# Fitting a minibinder to a restriction endonuclease S subunit

The site on this restriction endonuclease subunit S, from the Terrabacteria group, mixes oily and aromatic side chains with polar loops and charges of both signs. A binder has to cover the greasy parts without burying a charge that has no partner.

The target sequence: MKPKVWEQRKLIDYLEVSSEKNRDNRFTKDDVLSVSGEYGIVNQIEFQGRSFAGASVSNYGVVENGDVVYTKSPLKSNPYGIIKTNKGIPGIVSTLYAVYKPKEITDSKFVQIYFELDSRMNSYMHPLVNKGAKNDMKVSAENALKGMVSFPKKDEQEMISLYFSNLDHLITLHQRQTDFYKKISFYYISS

The starting binder, 94 residues long: YEGLSPNERAELEFVDREAQKTKPENLSPFQRRVQEGKDIEMDALEEGTEGASDATIAYFKKAKAESTEPSEKKVLANLIDGLENVKKLARAQQ

Predicted complex (target, then binder):
């Protein structure tokens, strides 16, 4: 018997920092992506109805399908930030984010699922944060890859990512369906 | 958010609001049960469990048996089936 033991490796074995920028301006403000905790990587204008982009997007990082986006900055909801994988069409993200490309052994959708558990994200990032700069909890793009993870082989990553991604989709659809019925019920009761 | 432009601050505030939607206090009771099952499995994965744990599968089977909503039972059935398939795949690679 060979129990399937997930390999303990640095995250840098699975991801690499992307330095690709939109310098040729092939992408425009319409192609800017943003991060939703609920929906993952979304088109910023389509989802929010407005652009947060500045005058120029030439310095924005290019994000392909399958690339991983990290917010780098603390959020009130997520003190070490959020990691999401682009499951949609290519676009660009502001310099607020780090972009990582998956290596050959990696299903990047699994990377998102791995880090969605807050305690796991916190335990992973905590030793990587540079706290010497006045309580700045920011983690550089490079330093975020220096921690240890435990990942299976790619085919198992893909099976797990497919199943858990379907779960997230089903949870989201269930919540919207419930909200819809609450709104309909309120309308009929108040009429 | 020192050194950020007004647009950059607005972007981070948006990201934070979107992240709040998945915190436990903003989830339905069903969503919290499903999230707990996900957490059980992810903890097992961190401890070296191969693919899918029996504890996670049992948790979702119990949640399915306790549910009175057909739509919830369908979501849980799909979860259980997927985890059992992952478990079979992990064993086949030995």
């Amino acid at each position: 018997m060979k129990p399937k033991v997930w390999e303990q490796r640095k995250l840098i074995d699975y991801l690499e920092v992307s330095s690709e920028k939109n310098r040729d301006n092939r992408f425009t403000k319409d192609d800017v992506l943003s991060v939703s905790g609920e929906y993952g990587i979304v088109n910023q204008i389509e989802f929010q109805g407005r652009s947060f982009a500045g005058a120029s997007v030439s310095n924005y990082g290019v994000v392909e399908n399958g690339d991983v986006v990290y917010t780098k900055s603390p959020l009130k909801s997520n003190p070490y930030g959020i990691i999401k994988t682009n499951k949609g069409i290519p676009g660009i993200v502001s310099t607020l984010y780090a972009v990582y490309k998956p290596k050959e052994i990696t299903d990047s959708k699994f990377v998102q699922i791995y880090f969605e558990l807050d305690s796991r994200m916190n335990s992973y990032m905590h030793p990587l944060v540079n706290k010497g700069a006045k309580n700045d909890m920011k983690v550089s793009a490079e330093n975020a890859l220096k921690g240890m993870v435990s990942f299976p082989k790619k085919d198992e990553q893909e099976m797990i990512s497919l199943y858990f991604s379907n779960l997230d989709h089903l949870i989201t659809l269930h919540q919207r369906q419930t909200d819809f019925y609450k709104k309909i019920s309120f309308y009929y009761i108040s009429s | 958010y020192e050194g950020l432009s007004p647009n950059e601050r607005a972007e981070l505030e948006f990201v934070d609001r979107e992240a709040q939607k998945t915190k436990p206090e903003n989830l339905s009771p069903f969503q919290r049960r499903v999230q707990e099952g996900k957490d059980i499995e992810m903890d097992a994965l961190e401890e070296g469990t191969e693919g899918a744990s029996d504890a996670t599968i049992a948790y979702f089977k119990k949640a399915k048996a306790e549910s009175t909503e057909p739509s919830e039972k369908k979501v849980l059935a799909n979860l259980i089936d997927g985890l059992e398939n992952v478990k079979k795949l992990a064993r086949a690679q030995q």

Nothing here was measured in a lab: every structure and every outcome was computed.

In the starting model, the binder's first helix lay against target Phe47, Phe52, Leu96 and Tyr97. Its second and fourth helices met the target helix bearing Met159, Tyr163, Phe164 and Leu167.

## Trial 1: Phe14 to Leu, Asp81 to Glu

In this model, Phe14 to Leu with Asp81 to Glu appeared to leave binding much as it was. On the binder's first helix, the smaller leucine kept target Gln48 and Phe52 but lost Phe47, suggesting that the full ring was dispensable. Position 81 made no steady contact either way.

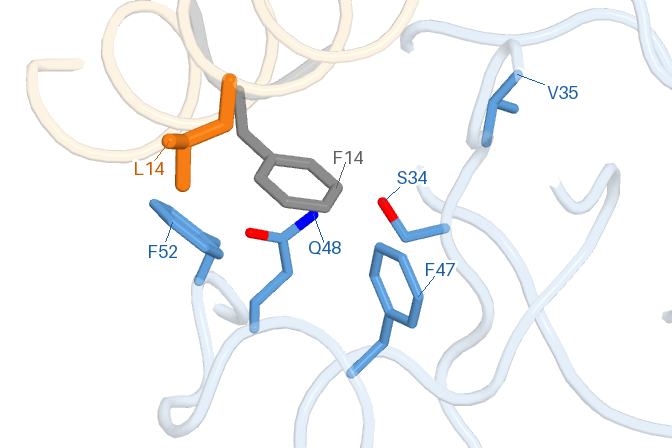
Phe14 to Leu near target Phe47, Gln48 and Phe52, with the old side chain gray, the new one orange and target residues blue. Only one of the repeated predictions is pictured each time, with dashes for its possible hydrogen bonds; a bond that most other predictions lack is treated as absent in the text.

## Trial 2: Leu89 to Pro

Leu89 to Pro was likely a wash. The leucine, on the fourth helix, had rested against target Met159, while proline found no lasting partner. Proline also tends to disrupt helices, so this end of the helix may have been forgiving.

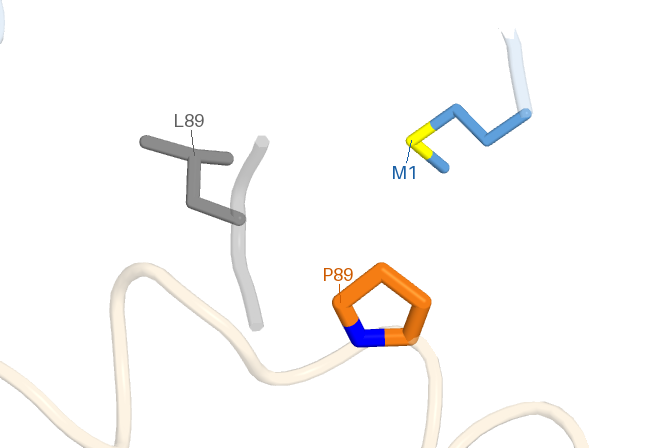
Leu89 to Pro near target Met1, with the old binder overlaid on the new pose.

## Trial 3: Phe14 to Leu, Glu18 to Gly, Ala90 to Ser

With Phe14 to Leu, Glu18 to Gly and Ala90 to Ser, binding probably stayed about level. Leu14 again lost target Phe47. Glycine gave up Glu18's hydrogen bond to target Ser36 but also removed a negative charge near target Glu38, effects that may have offset each other. Ser90, like the alanine, had no steady contact.

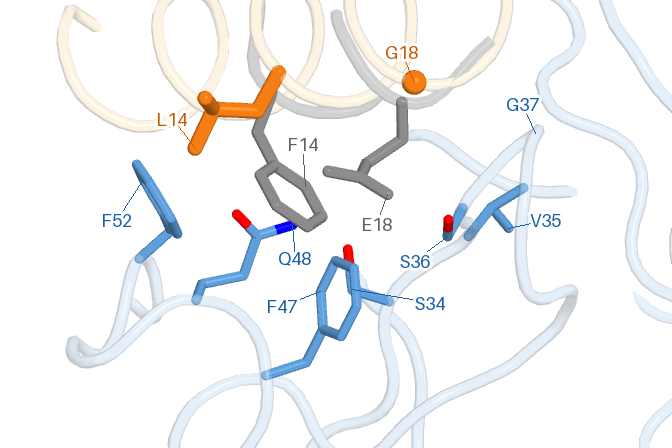
Phe14 to Leu and Glu18 to Gly near target Ser36, Phe47 and Phe52.

## Trial 4: Lys21 to Gln, Leu45 to Gln, Asp81 to Asn

Our model estimated that Lys21 to Gln, Leu45 to Gln and Asp81 to Asn together hardly altered binding. On the second helix, position 45 traded target Trp6 for Ile160, apparently tolerating a polar side chain. Lys21 had only grazed target Glu38, and neither Gln21 nor Asn81 engaged the target.

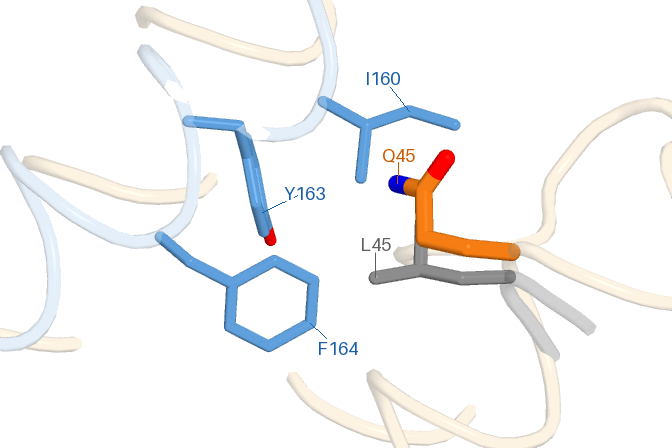
Leu45 to Gln near target Ile160, Tyr163 and Phe164, with the old binder overlaid on the new pose.

## Trial 5: Glu11 to Tyr, Phe14 to Asn, Ser28 to Asp

After Glu11 to Tyr, Phe14 to Asn and Ser28 to Asp, predicted affinity fell below the best design so far. Glu11 had hydrogen-bonded to target Gln44, Ser94 and Tyr97. Tyrosine replaced that network with packing and a backbone bond to target Leu33. Asn14 bonded to target Gln48 but lost Phe47, and Asp28 merely brushed target Lys182. The lost glutamate network was a plausible cause, though it was not tested alone.

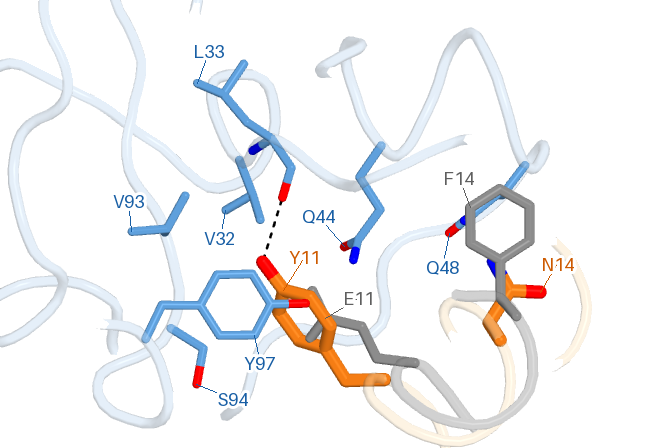
Glu11 to Tyr and Phe14 to Asn near target Leu33, Gln44, Gln48, Ser94 and Tyr97.

## Trial 6: Val34 to Ile, Lys38 to His, Leu45 to Trp

Val34 to Ile, Lys38 to His and Leu45 to Trp appeared to weaken modelled binding. All three sat on the second helix. Lys38 had formed salt bridges with target Glu116 and Asp168, which the shorter, mostly neutral histidine lost. Ile34 lost target Leu167 and scarcely reached Ile171, while Trp45 kept target Trp6 and added Ile160. The missing salt bridges may have mattered most.

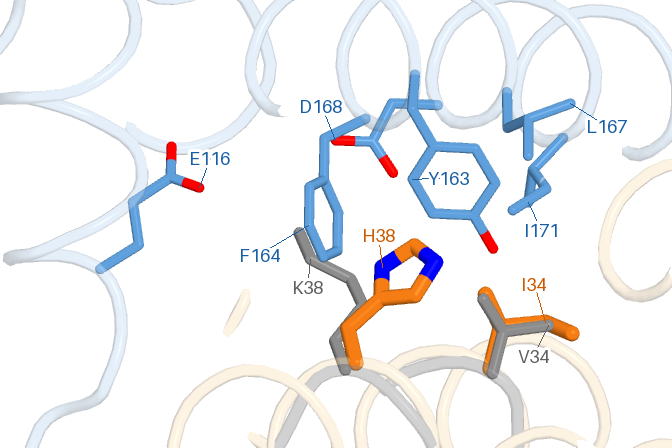
Lys38 to His and Val34 to Ile near target Glu116, Leu167, Asp168 and Ile171.

## Trial 7: Lys23 to Arg, Glu46 to Tyr

Lys23 to Arg with Glu46 to Tyr likely made little difference. In the loop after the first helix, arginine preserved lysine's bonds to target Ser77 and Asp118. Tyr46 exchanged a salt bridge with target Arg120 for packing against Trp6 and Ser150, perhaps an even trade.

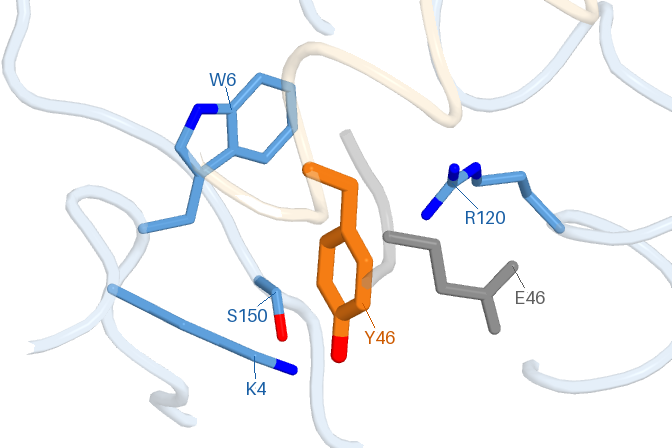
Glu46 to Tyr near target Trp6, Arg120 and Ser150.

## Trial 8: Ser28 to Glu, Leu45 to Met, Ile80 to Leu

For the variant with Ser28 to Glu, Leu45 to Met and Ile80 to Leu, binding probably held steady. Glu28 gained a salt bridge to target Lys182, Met45 reached target Ile160 as well as Trp6, and position 80 stayed out of contact. The added contacts brought no evident benefit.

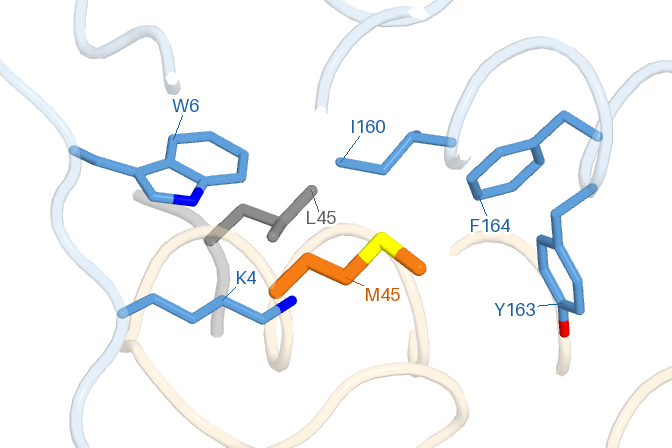
Leu45 to Met near target Trp6 and Ile160.

## Trial 9: Asn78 to Thr, Gln93 to Arg

Our model estimated that Asn78 to Thr with Gln93 to Arg boosted binding. Both fourth-helix positions had only skimmed the target. Threonine, with its methyl group, now packed against target Leu170, and arginine formed a salt bridge with target Asp155. Either could have helped, and both were carried forward in the best design so far.

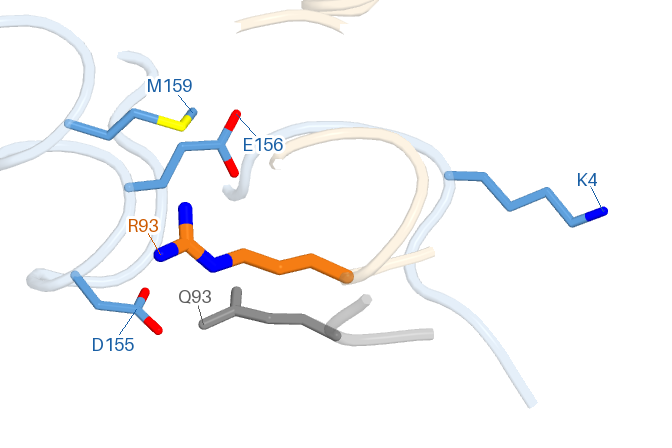
Gln93 to Arg near target Asp155, Glu156 and Met159.

## Trial 10: Tyr1 to Asn, Ala10 to Glu, Ala90 to Arg

After Tyr1 to Asn, Ala10 to Glu and Ala90 to Arg, predicted affinity rose above the best design so far. Glu10 kept alanine's contact with target Phe52 and added a salt bridge to Arg50. Arg90 paired with target Glu156 and lay against Met159. Position 1 had no steady partner before or after. Matching nearby charges was the likely benefit, though no change was isolated. All three were kept.

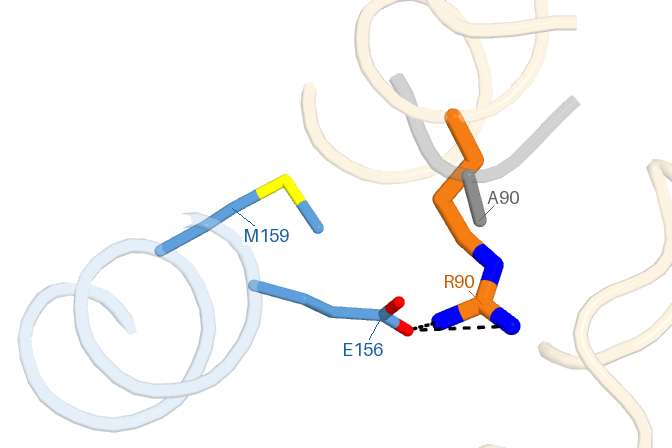
Ala90 to Arg near target Glu156 and Met159.

## Trial 11: Ser71 to Tyr

In this model, Ser71 to Tyr appeared to make the binder worse at binding. The small fourth-helix serine had hydrogen-bonded to target His174, whereas tyrosine made no stable contact. Its hydroxyl, held much farther from the backbone, presumably could not stand in. Binder Ser28 also lost its bond to target Gln175.

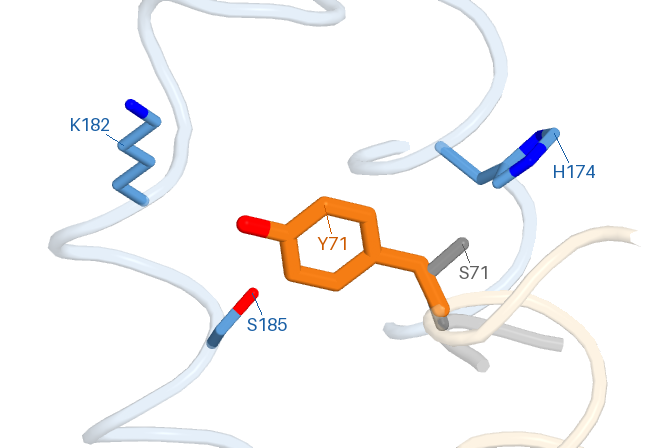
Ser71 to Tyr near target His174, Lys182 and Ser185.

## Trial 12: Asn7 to Thr, Glu18 to Tyr, Val34 to Ser

The combination of Asn7 to Thr, Glu18 to Tyr and Val34 to Ser was likely a setback. Thr7 still touched target Phe52. Tyr18 gained target Tyr39 but lost the hydrogen bond to Ser36, a bond that trial 3 had shed without evident cost. That cast suspicion on polar Ser34, which lost target Leu167, although tyrosine's bulk could also have contributed.

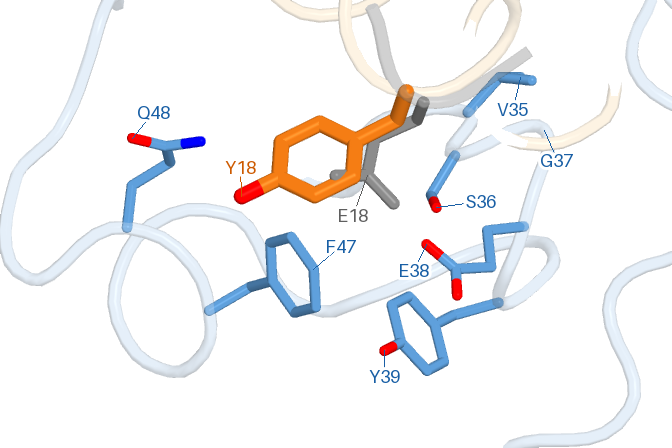
Glu18 to Tyr near target Ser36, Tyr39 and Phe47.

## Trial 13: Val86 to Ile

For the Val86 to Ile variant, binding probably improved. Valine, on the fourth helix, had touched target Tyr163. With one more carbon, isoleucine reached Met159 too, plausibly filling the hydrophobic space between them. This single change joined the best design so far.

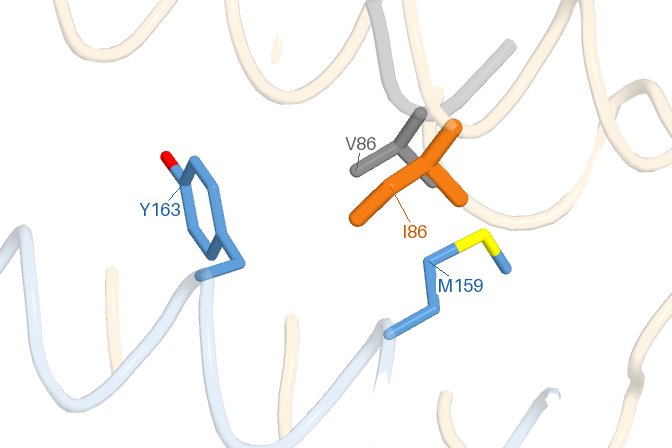
Val86 to Ile near target Met159 and Tyr163.

## Trial 14: Glu18 to Arg

Our model estimated that Glu18 to Arg left binding essentially unchanged. Arginine turned the like-charge encounter with target Glu38 into a salt bridge but lost the hydrogen bond to Ser36. As with glycine, removing the repulsion brought no net gain, so it may have been mild.

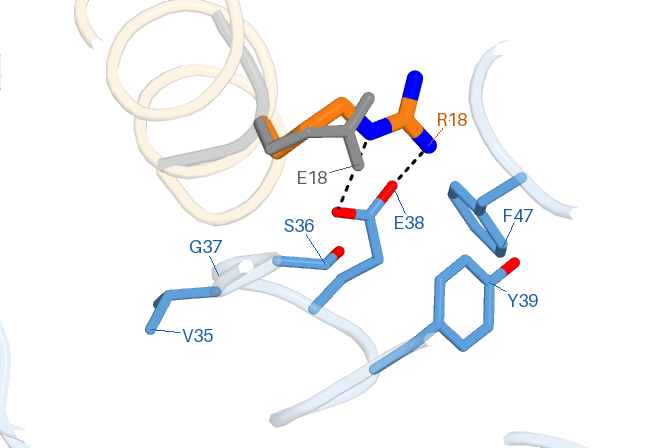
Glu18 to Arg near target Ser36, Glu38 and Phe47.

## Trial 15: Glu72 to Val

After Glu72 to Val, expected affinity dropped relative to the best design so far. The fourth-helix glutamate had made only glancing contact with target His174, and valine packed against target Phe180. Those local contacts did not explain the loss, though several distant first-helix contacts also disappeared.

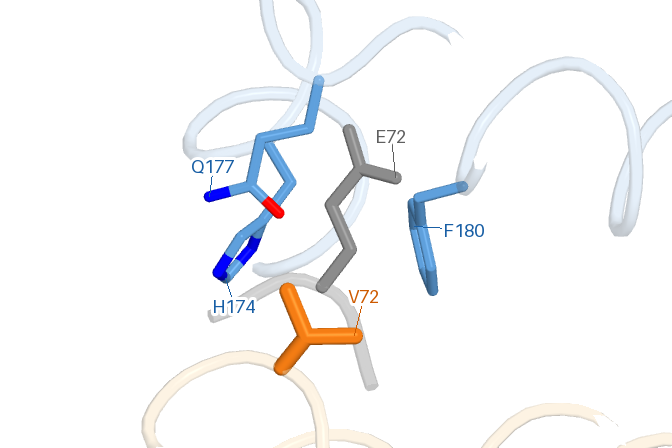
Glu72 to Val near target His174 and Phe180, with the old binder overlaid on the new pose.

## Trial 16: Asp39 to Val, Leu83 to Tyr, Leu89 to Phe

Asp39 to Val, Leu83 to Tyr and Leu89 to Phe appeared to reduce modelled binding. Val39 loosened its contact with target Leu117, and Tyr83 mostly lost leucine's packing against target Tyr163. Phe89 kept target Met159 and added Asp155. The larger rings may have fitted poorly, but the blame could not be divided.

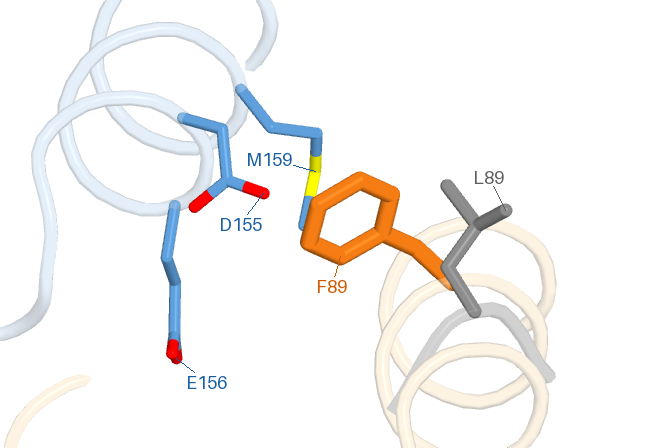
Leu89 to Phe near target Asp155, Glu156 and Met159.

## What this target wants

The best design overall came from trial 13, with predicted binding far better than the start's and a confidently modelled interface. It carried Asn1, Glu10, Thr78, Ile86, Arg90 and Arg93.

Its sequence: NEGLSPNEREELEFVDREAQKTKPENLSPFQRRVQEGKDIEMDALEEGTEGASDATIAYFKKAKAESTEPSEKKVLATLIDGLENIKKLRRARQ

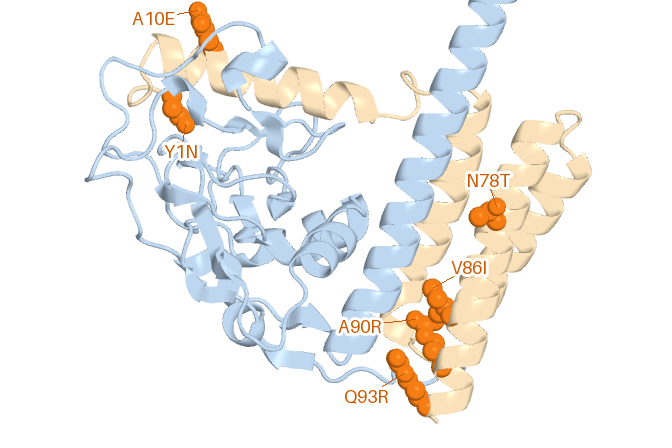
The final complex, with the target pale blue, the binder pale orange and side chains that differ from the start as orange spheres.

The predictions favored aliphatic binder side chains along the target's hydrophobic helix: Ile86 against Met159 and Tyr163, Leu83 against Tyr163, and Val34 against Leu167 and Ile171. They also favored keeping binder Glu11 for its hydrogen-bond network, Lys38 for target Glu116 and Asp168, and a small hydrogen-bonding residue at 71 for target His174. Of these, only positions 71 and 86 were changed alone.

Complementary charges, binder Glu10 by target Arg50 and Arg90 by target Glu156, arrived in a favored group. So did Thr78 and Arg93, though the latter's salt bridge was absent from the final model. Binder positions 14, 18, 45 and 89 accepted some substitutions with little predicted effect.

The predictions argued against tyrosine at binder position 71 and valine at 72 and, less firmly, against aromatic rings at 11, 38 and 83 or serine at 34.